User: A tryptophan sits on a strand in the binding site of RsfS, the ribosomal silencing factor of a Chloroflexota bacterium.

Target: MNSYPPQSPTTSGAIGSIRAPNDACQETRPGVVNGPEGDAIRRLAHELARELAAKSADDVRLMEIAPISPIADYFVLATANTRLHMRGLVDTCRDLAPKGVHPRVEGRADDGWVLVDCGDLIVHLFLADPRRYYGIDELWGDARTLLHLV

Starting minibinder: EEEEEEEERIEERVEEEIEEIERTRRELRPLIQEAERKIKDHPDPSDRREFQRILFRAHLFLTLFDIAARKDVKRIRRRFRRRFRRRKRRKKRR

Folding the sequences together gives this model.
Amino acid sequence: MNSYPPQSPTTSGAIGSIRAPNDACQETRPGVVNGPEGDAIRRLAHELARELAAKSADDVRLMEIAPISPIADYFVLATANTRLHMRGLVDTCRDLAPKGVHPRVEGRADDGWVLVDCGDLIVHLFLADPRRYYGIDELWGDARTLLHLV
Amino acid sequence: EEEEEEEERIEERVEEEIEEIERTRRELRPLIQEAERKIKDHPDPSDRREFQRILFRAHLFLTLFDIAARKDVKRIRRRFRRRFRRRKRRKKRR
């Protein structure tokens, strides 16, 4: 049976519906979380992205999510080379998490991806094949990329 | 007095956002179950790969919605207040 990809609002539309609330905040410039707390989480997101790259993660991308979804202020995407490498990157995320935040690891490690929930920052770790084959980066095509370390 | 009305408005938006997250989870889960069933029923290799692509993305988003649903109301409220306060400060600076 040759299948056409399902075109359901939940598959594509619900993914797009993980967005910032559409209200008067749309009048402000997208993607800026202001104030001392916003500055701290922004600096942390950049530091974590650079540290993941320093630990040999590939294709590290920092994205500003706050304008499009209330789930987090930032996403960091990174590719791990092996499952063991992925565990080391998870440890790096735990080490750099803000004080008072207890990072939680979520996702489907058997499918080659995990997410580390650091509160206002969510780190997405993938093996290379799932990231490329499943088109992960395009899921957040509306988000502004702040840093891309290939 | 004005602060109390503003706080009520913020709380209403927080409740709306939580309800939208929960509604989306309720709608997404049955679609994932149907996709899993179709993979088992029709395991043509070409069709299986495309269904696996869709299912992988759906599970990723369900995980993100589960994360959102587990965040306590205080975190969601705080994020809304930060967005509201940022907007108010820009208006006051005028």
């Amino acid at each position: 049976m040759n299948s056409y990809p399902p075109q359901s609002p939940t598959t594509s539309g619900a993914i797009g519906s993980i967005r910032a609330p559409n209200d008067a905040c749309q009048e402000t410039r997208p993607g800026v979380v202001n104030g001392p707390e916003g500055d701290a989480i922004r600096r942390l997101a950049h530091e974590l992205a650079r540290e993941l790259a320093a630990k040999s993660a590939d294709d590290v991308r920092l994205m500003e999510i706050a304008p499009i979804s209330p789930i987090a202020d930032y996403f960091v995407l990174a590719t791990a080379n092996t499952r063991l490498h992925m565990r080391g990157l998870v440890d790096t995320c735990r080490d750099l998490a803000p004080k008072g935040v207890h990072p939680r690891v979520e996702g489907r490690a058997d499918d080659g991806w995990v997410l580390v929930d650091c509160g206002d920052l969510i780190v997405h770790l993938f093996l290379a094949d799932p990231r490329r084959y499943y088109g992960i980066d395009e899921l957040w095509g509306d988000a502004r990329t702040l840093l891309h370390l290939v | 007095e004005e602060e109390e009305e503003e706080e009520e408005r913020i709380e209403e938006r927080v409740e709306e956002e939580i309800e939208e997250i929960e509604r989306t989870r309720r709608e997404l889960r049955p679609l994932i179950q149907e996709a899993e069933r179709k993979i088992k029923d029709h395991p043509d290799p070409s069709d299986r790969r495309e269904f696996q692509r869709i299912l992988f993305r759906a599970h990723l988003f369900l995980t993100l919605f589960d994360i959102a649903a587990r965040k306590d109301v205080k975190r969601i409220r705080r994020r809304f207040r930060r967005r509201f306060r940022r907007r108010k400060r820009r208006k006051k600076r005028r």

How do they meet?

Model: The binder's second helix lies across that residue, Trp113, and its hydrophobic neighbours, while the third follows the target's Pro70 loop. Structures and binding changes alike are computed here, not measured. Replaced residues are always the binder's, and their contact partners the target's.

User: What about tyrosine in place of both Gln52 and Arg82, with leucine in place of Phe56?

Model: Gln52 grazes Tyr134, Arg82 pairs with Asp73, and Phe56 nestles among Trp113, Phe126 and Tyr134. The mutant scores below the start, with no reliable pose to explain why.

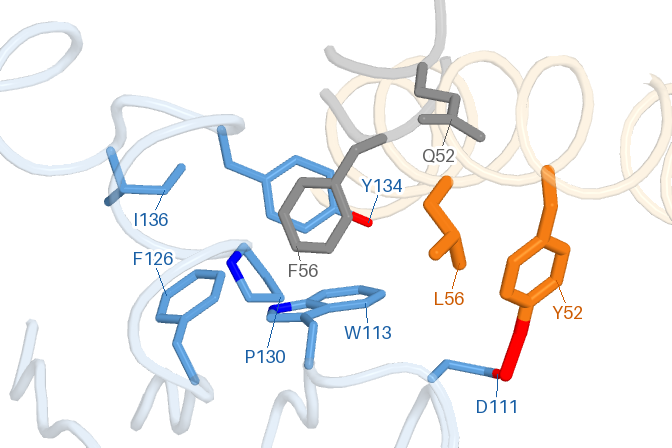
Leucine in place of Phe56 and tyrosine in place of Gln52 near Trp113, with old side chains gray, new ones orange and target residues blue. Each close-up shows one of several predicted models, with close polar atoms joined by dashes; the text goes by what most predictions agree on, which may be fewer bonds.

User: Arginine in place of Ile67?

Model: Ile67 rests against Glu106, Asp117 and Ile122. Predicted affinity decreases. The pose is uncertain, but a long, charged side chain may fit poorly despite the nearby acids.

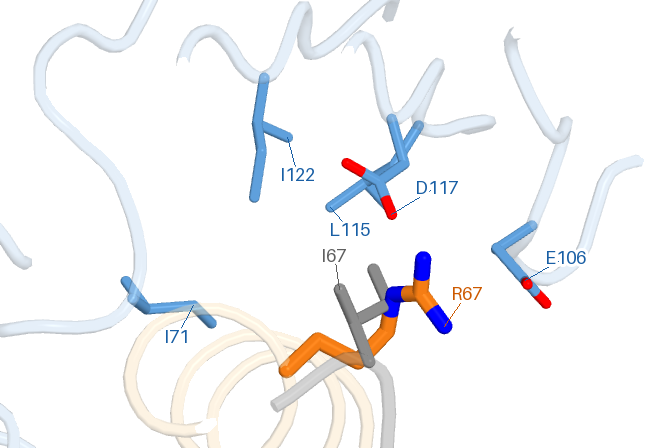
Arginine in place of Ile67, overlaid on the earlier pose, near Asp117 and Ile122.

User: Lysine in place of Arg53, leucine in place of Phe56 and arginine in place of Phe61?

Model: Arg53 pairs with Glu138, Phe56 meets the aromatic cluster, and Phe61 touches Leu139 and Trp140. The modelled interface deteriorates. Burying a charge could be costly, though no dependable structure supports this.

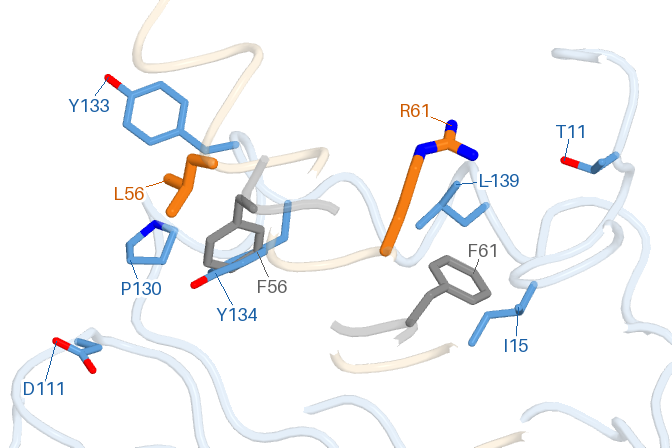
Leucine in place of Phe56 and arginine in place of Phe61, near Tyr134 and Leu139.

User: Isoleucine in place of Leu28, alanine in place of Leu60 and tyrosine in place of Arg70?

Model: Leu28 brushes Thr10, Leu60 covers Trp113, Leu115 and Trp140, and Arg70 pairs with Glu106. This is predicted to impair binding. Placement is unresolved, but alanine may leave a hollow.

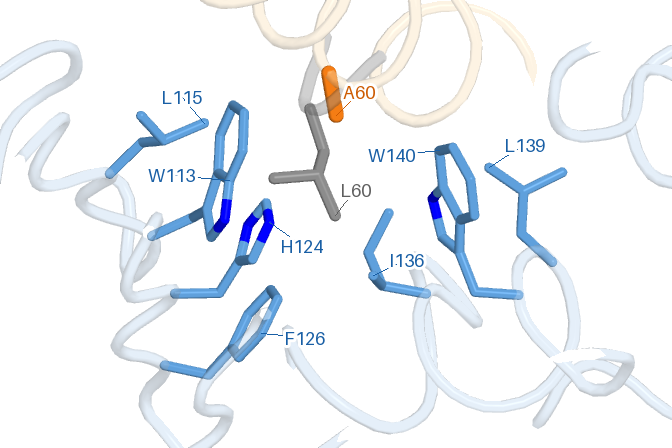
Alanine in place of Leu60, near Trp113 and Trp140.

User: Glutamate in place of Arg53?

Model: Arg53 contacts Tyr133, Tyr134 and Glu138. Predicted affinity is about the same, so the start remains the running best. The pose is doubtful, but the Glu138 salt bridge seems dispensable.

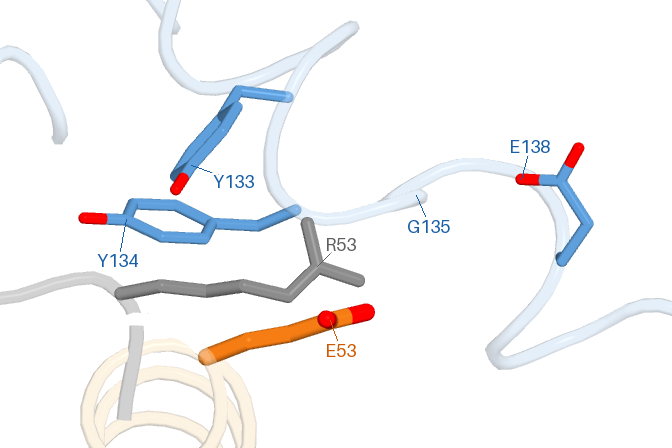
Glutamate in place of Arg53, near Tyr134 and Glu138.

User: Glutamate in place of Asp47, leucine in place of Phe56 and arginine in place of Phe61?

Model: Asp47, in a loop, touches Asn2, and both rings cover hydrophobic surface. The mutant scores below the start. Without a trustworthy pose, lost ring packing is only a possible cause.

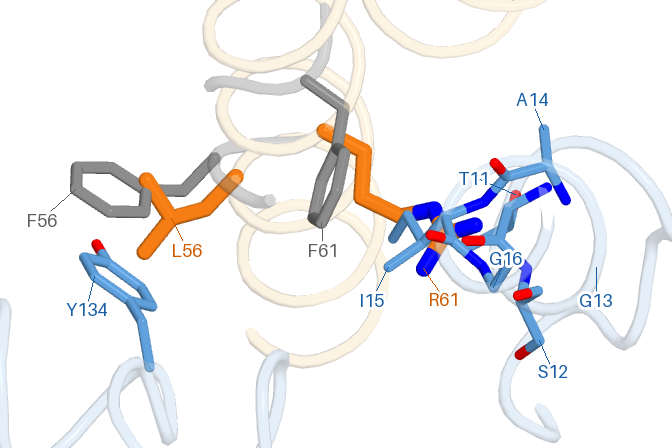
Leucine in place of Phe56 and arginine in place of Phe61, overlaid on the earlier pose, near Ile15 and Tyr134.

User: Tyrosine in place of Glu17?

Model: Glu17, on the first helix, just reaches Pro70. Predicted affinity is far higher, making this the running best. Tyrosine lies against Pro21 and Pro70, and aromatic packing on proline probably helps. The binder shifts, its Lys71 gaining a salt bridge to Asp117 while both bridges to Glu138 disappear.

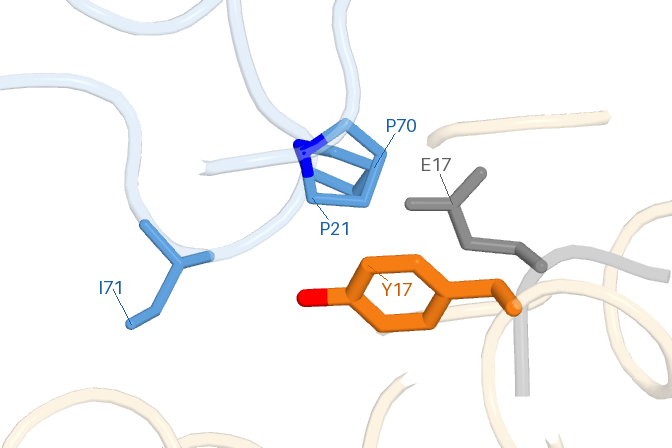
Tyrosine in place of Glu17, near Pro21 and Pro70.

User: Glycine in place of Asp47, serine in place of Arg79 and leucine in place of Phe80?

Model: Asp47 now lacks a steady partner, Arg79 bridges Asp73 and Asp120, and Phe80 touches Pro70. Predicted affinity decreases sharply. No clear pose emerges, but serine cannot supply arginine's salt bridges, which may contribute.

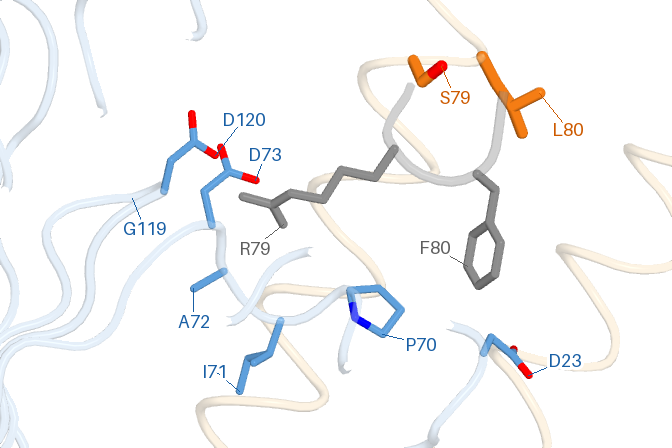
Serine in place of Arg79 and leucine in place of Phe80, overlaid on the earlier pose, near Pro70, Asp73 and Asp120.

User: Leucine in place of Arg13, glutamate in place of Asp47 and valine in place of Phe80?

Model: Only Phe80 has a steady contact, Pro70. The modelled interface improves, and all three carry forward. Valine keeps that contact and the others gain none, so the contacts leave the improvement unexplained.

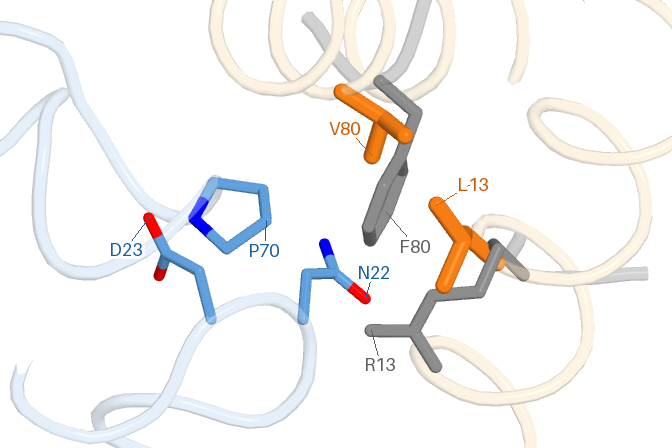
Valine in place of Phe80 and leucine in place of Arg13, with Asp23 and Pro70.

User: Glutamine in place of Glu20, valine in place of Leu60 and lysine in place of Arg86?

Model: Leu60 sits on Trp113 and Leu115, while Glu20 skims Pro21 and Arg86 skims Pro67. This scores below the running best. Gln20 settles on Pro21 and Lys86 brushes Pro30. Val60 touches Trp113 and Trp140 but loses Leu115, and may be too small.

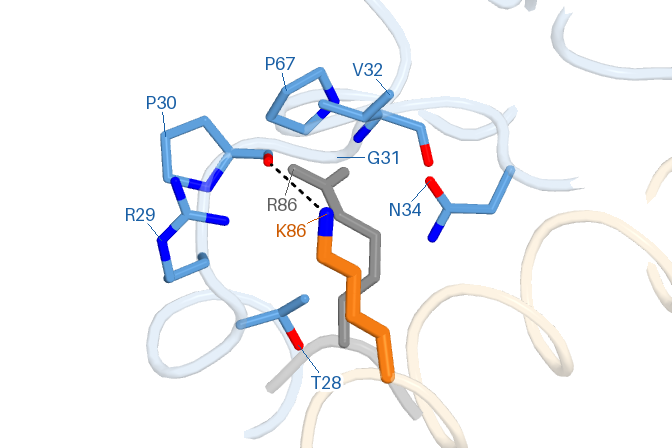
Lysine in place of Arg86, near Arg29, Pro30 and Gly31.

User: Lysine in place of Arg53, leucine in place of Phe56 and glutamine in place of Arg87?

Model: Arg53 leans on Tyr134, Phe56 fills the aromatic cluster, and Arg87 pairs with Asp23. Predicted affinity is much lower. Lys53 keeps Tyr134, but Leu56 loses Phe126, Pro130 and Ile136, and Gln87 forfeits the salt bridge. Either loss could matter.

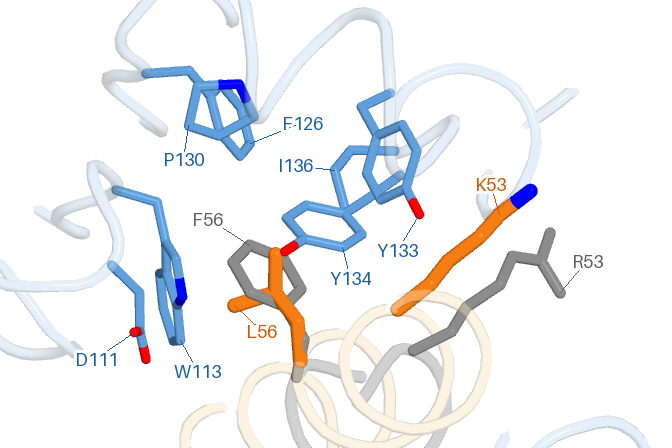
Leucine in place of Phe56 and lysine in place of Arg53, near Trp113, Phe126 and Tyr134.

User: Isoleucine in place of Arg57 and arginine in place of Lys71?

Model: Arg57 touches Leu139 and Tyr134's backbone, while Lys71, in a loop, bonds to Asp117 and Gly119's backbone. Predicted affinity increases, giving a new running best. Ile57 meets Ile15 and Leu139, and Arg71 keeps lysine's bonds while also resting on Gly119. Added packing at either position may be responsible.

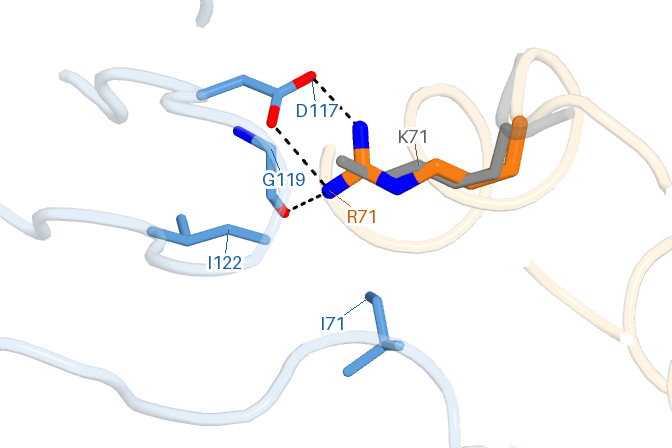
Arginine in place of Lys71, near Asp117 and Gly119.

User: Phenylalanine in place of both Tyr17 and Leu64, with methionine in place of Arg71?

Model: Tyr17 covers Pro70, Leu64 occupies a pocket including Leu115, Ile122 and His124, and Arg71 holds Asp117. The modelled interface deteriorates badly. In a shifted pose, Phe17 keeps Pro70, Phe64 loses those three pocket residues, and Met71 lacks the salt bridge. Crowding and lost charge are both plausible causes.

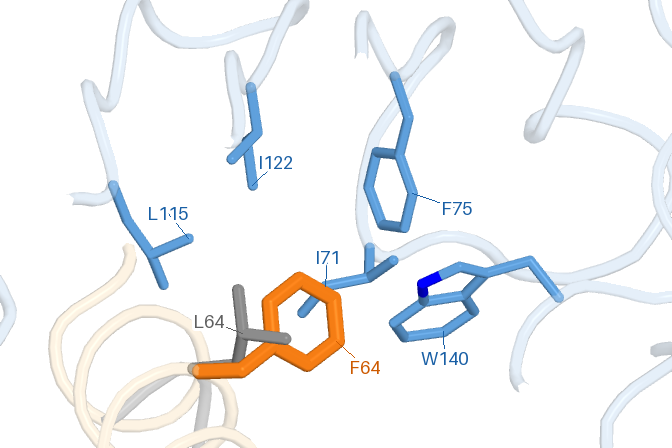
Phenylalanine in place of Leu64 near Phe75 and Trp140, with the old binder overlaid on the new pose.

User: Glutamate in place of Leu13, phenylalanine in place of Leu64 and tyrosine in place of Arg83?

Model: Leu13 has no regular partner, Leu64 fills its pocket, and Arg83 hydrogen-bonds to Pro67's backbone. The mutant scores far below the running best. Its pose is unreliable, though a second large drop involving Phe64 suggests the ring is too bulky.

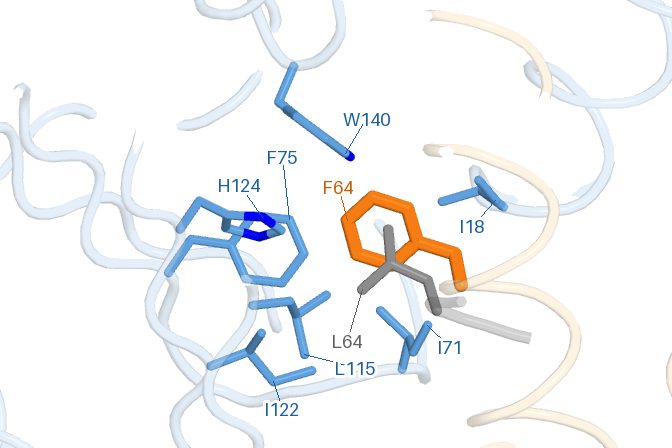
Phenylalanine in place of Leu64, near Leu115, Ile122 and His124.

User: Lysine in place of Arg53, isoleucine in place of Leu60 and phenylalanine in place of Arg83?

Model: The arginines bond to the backbones of Tyr134 and Pro67 respectively, and Leu60 touches Trp113 and Leu115. The combination is predicted to improve binding and is kept. As the pose shifts, Lys53 stays on Tyr134, Ile60 reaches Trp113, Phe126 and Trp140, and Phe83 spans Pro67 to Pro70. Broader nonpolar contact may outweigh the lost hydrogen bonds.

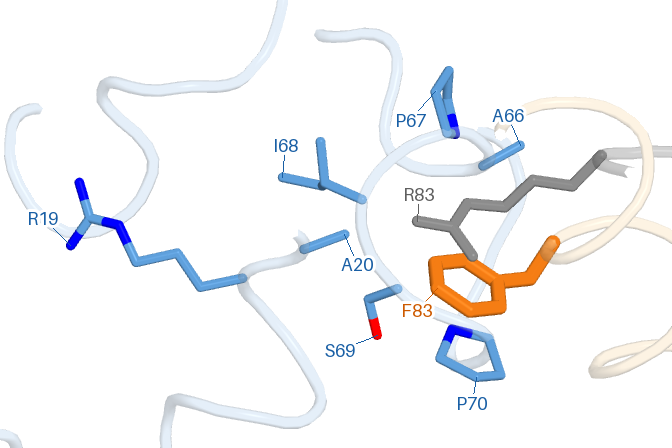
Phenylalanine in place of Arg83, near Pro67, Ile68, Ser69 and Pro70.

User: Serine in place of Val14 and leucine in place of Phe56?

Model: Val14 makes no lasting contact, whereas Phe56 spreads across the aromatic cluster. Predicted affinity is essentially unchanged, and the running best stands. Leu56 retains only Trp113 and Tyr134, which apparently suffices here, so the earlier drops cannot simply be blamed on it.

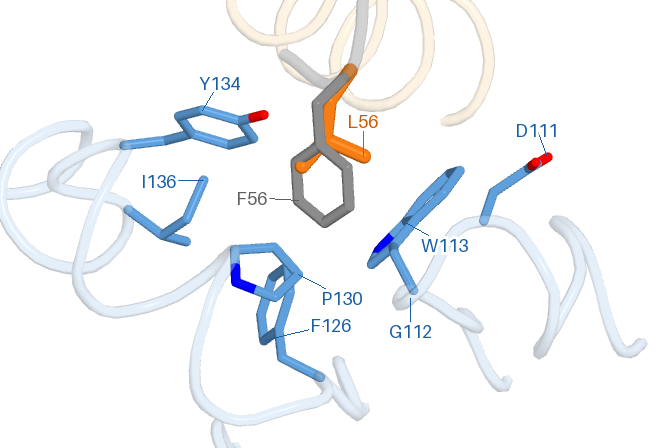
Leucine in place of Phe56, near Trp113 and Tyr134.

User: Glutamate in place of Leu64, phenylalanine in place of Ala68 and serine in place of Lys74?

Model: Leu64 contacts Phe75, Leu115, Ile122 and His124, Ala68 grazes Ile71, and Lys74 has no steady partner. Predicted affinity is lower. The binder moves, with Glu64 hydrogen-bonding to Tyr4 and His124 and Phe68 meeting Pro70 and Ile71. Burying an acid may cost more than these contacts return.

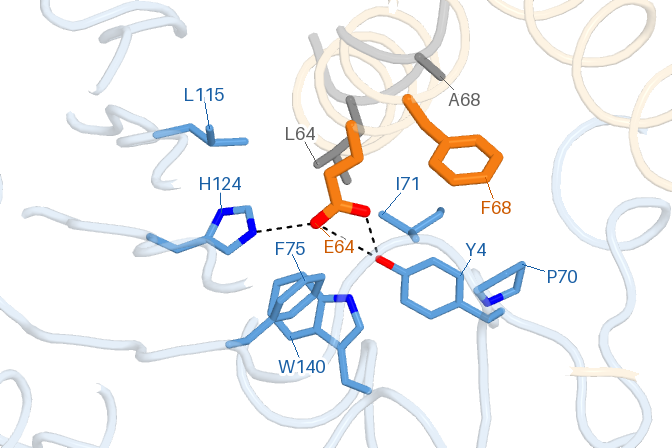
Glutamate in place of Leu64 and phenylalanine in place of Ala68, near Ile71, Phe75 and His124.

User: Which design is best overall?

Model: It carries Leu13, Tyr17, Glu47, Lys53, Ile57, Ile60, Arg71, Val80 and Phe83, and scores far above the start with a confidently predicted interface.

Its sequence: EEEEEEEERIEELVEEYIEEIERTRRELRPLIQEAERKIKDHPDPSERREFQKILFIAHIFLTLFDIAARRDVKRIRRRVRRFFRRRKRRKKRR

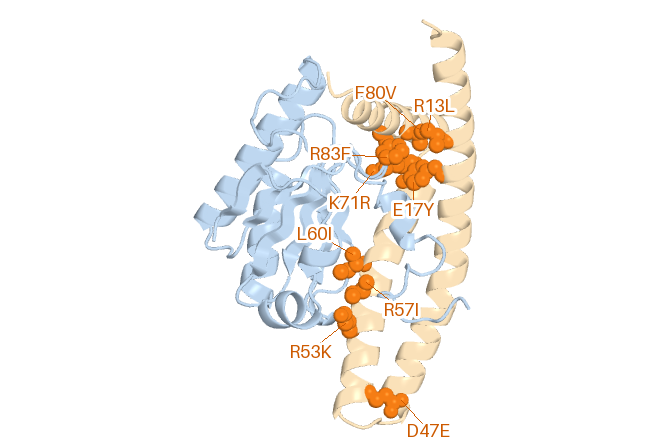
The whole final complex, with the target pale blue, the binder pale orange and side chains that differ from the start as orange spheres.

User: What does this target want from a binder?

Model: The predictions favor tyrosine at binder position 17 against the target's Pro70, the only gain traced to a single replacement. Along the second helix they favor a hydrophobic face: phenylalanine at 56, where leucine can be tolerated, isoleucine at 57 and 60, and Phe61, Leu64 and Ile67. These cover the target's surface around Trp113, Leu115 and Leu139.

Further along, the binder's Arg71 bonds to target backbone, its Arg79 and Arg82 meet the acidic patch at Asp73, and its Phe83 lies on the proline-bearing loop.

The predictions disfavor arginine at 67. Less certainly, since these come with other replacements, they also argue against small side chains at 60, arginine at 61, a ring or an acid at 64, and serine at 79.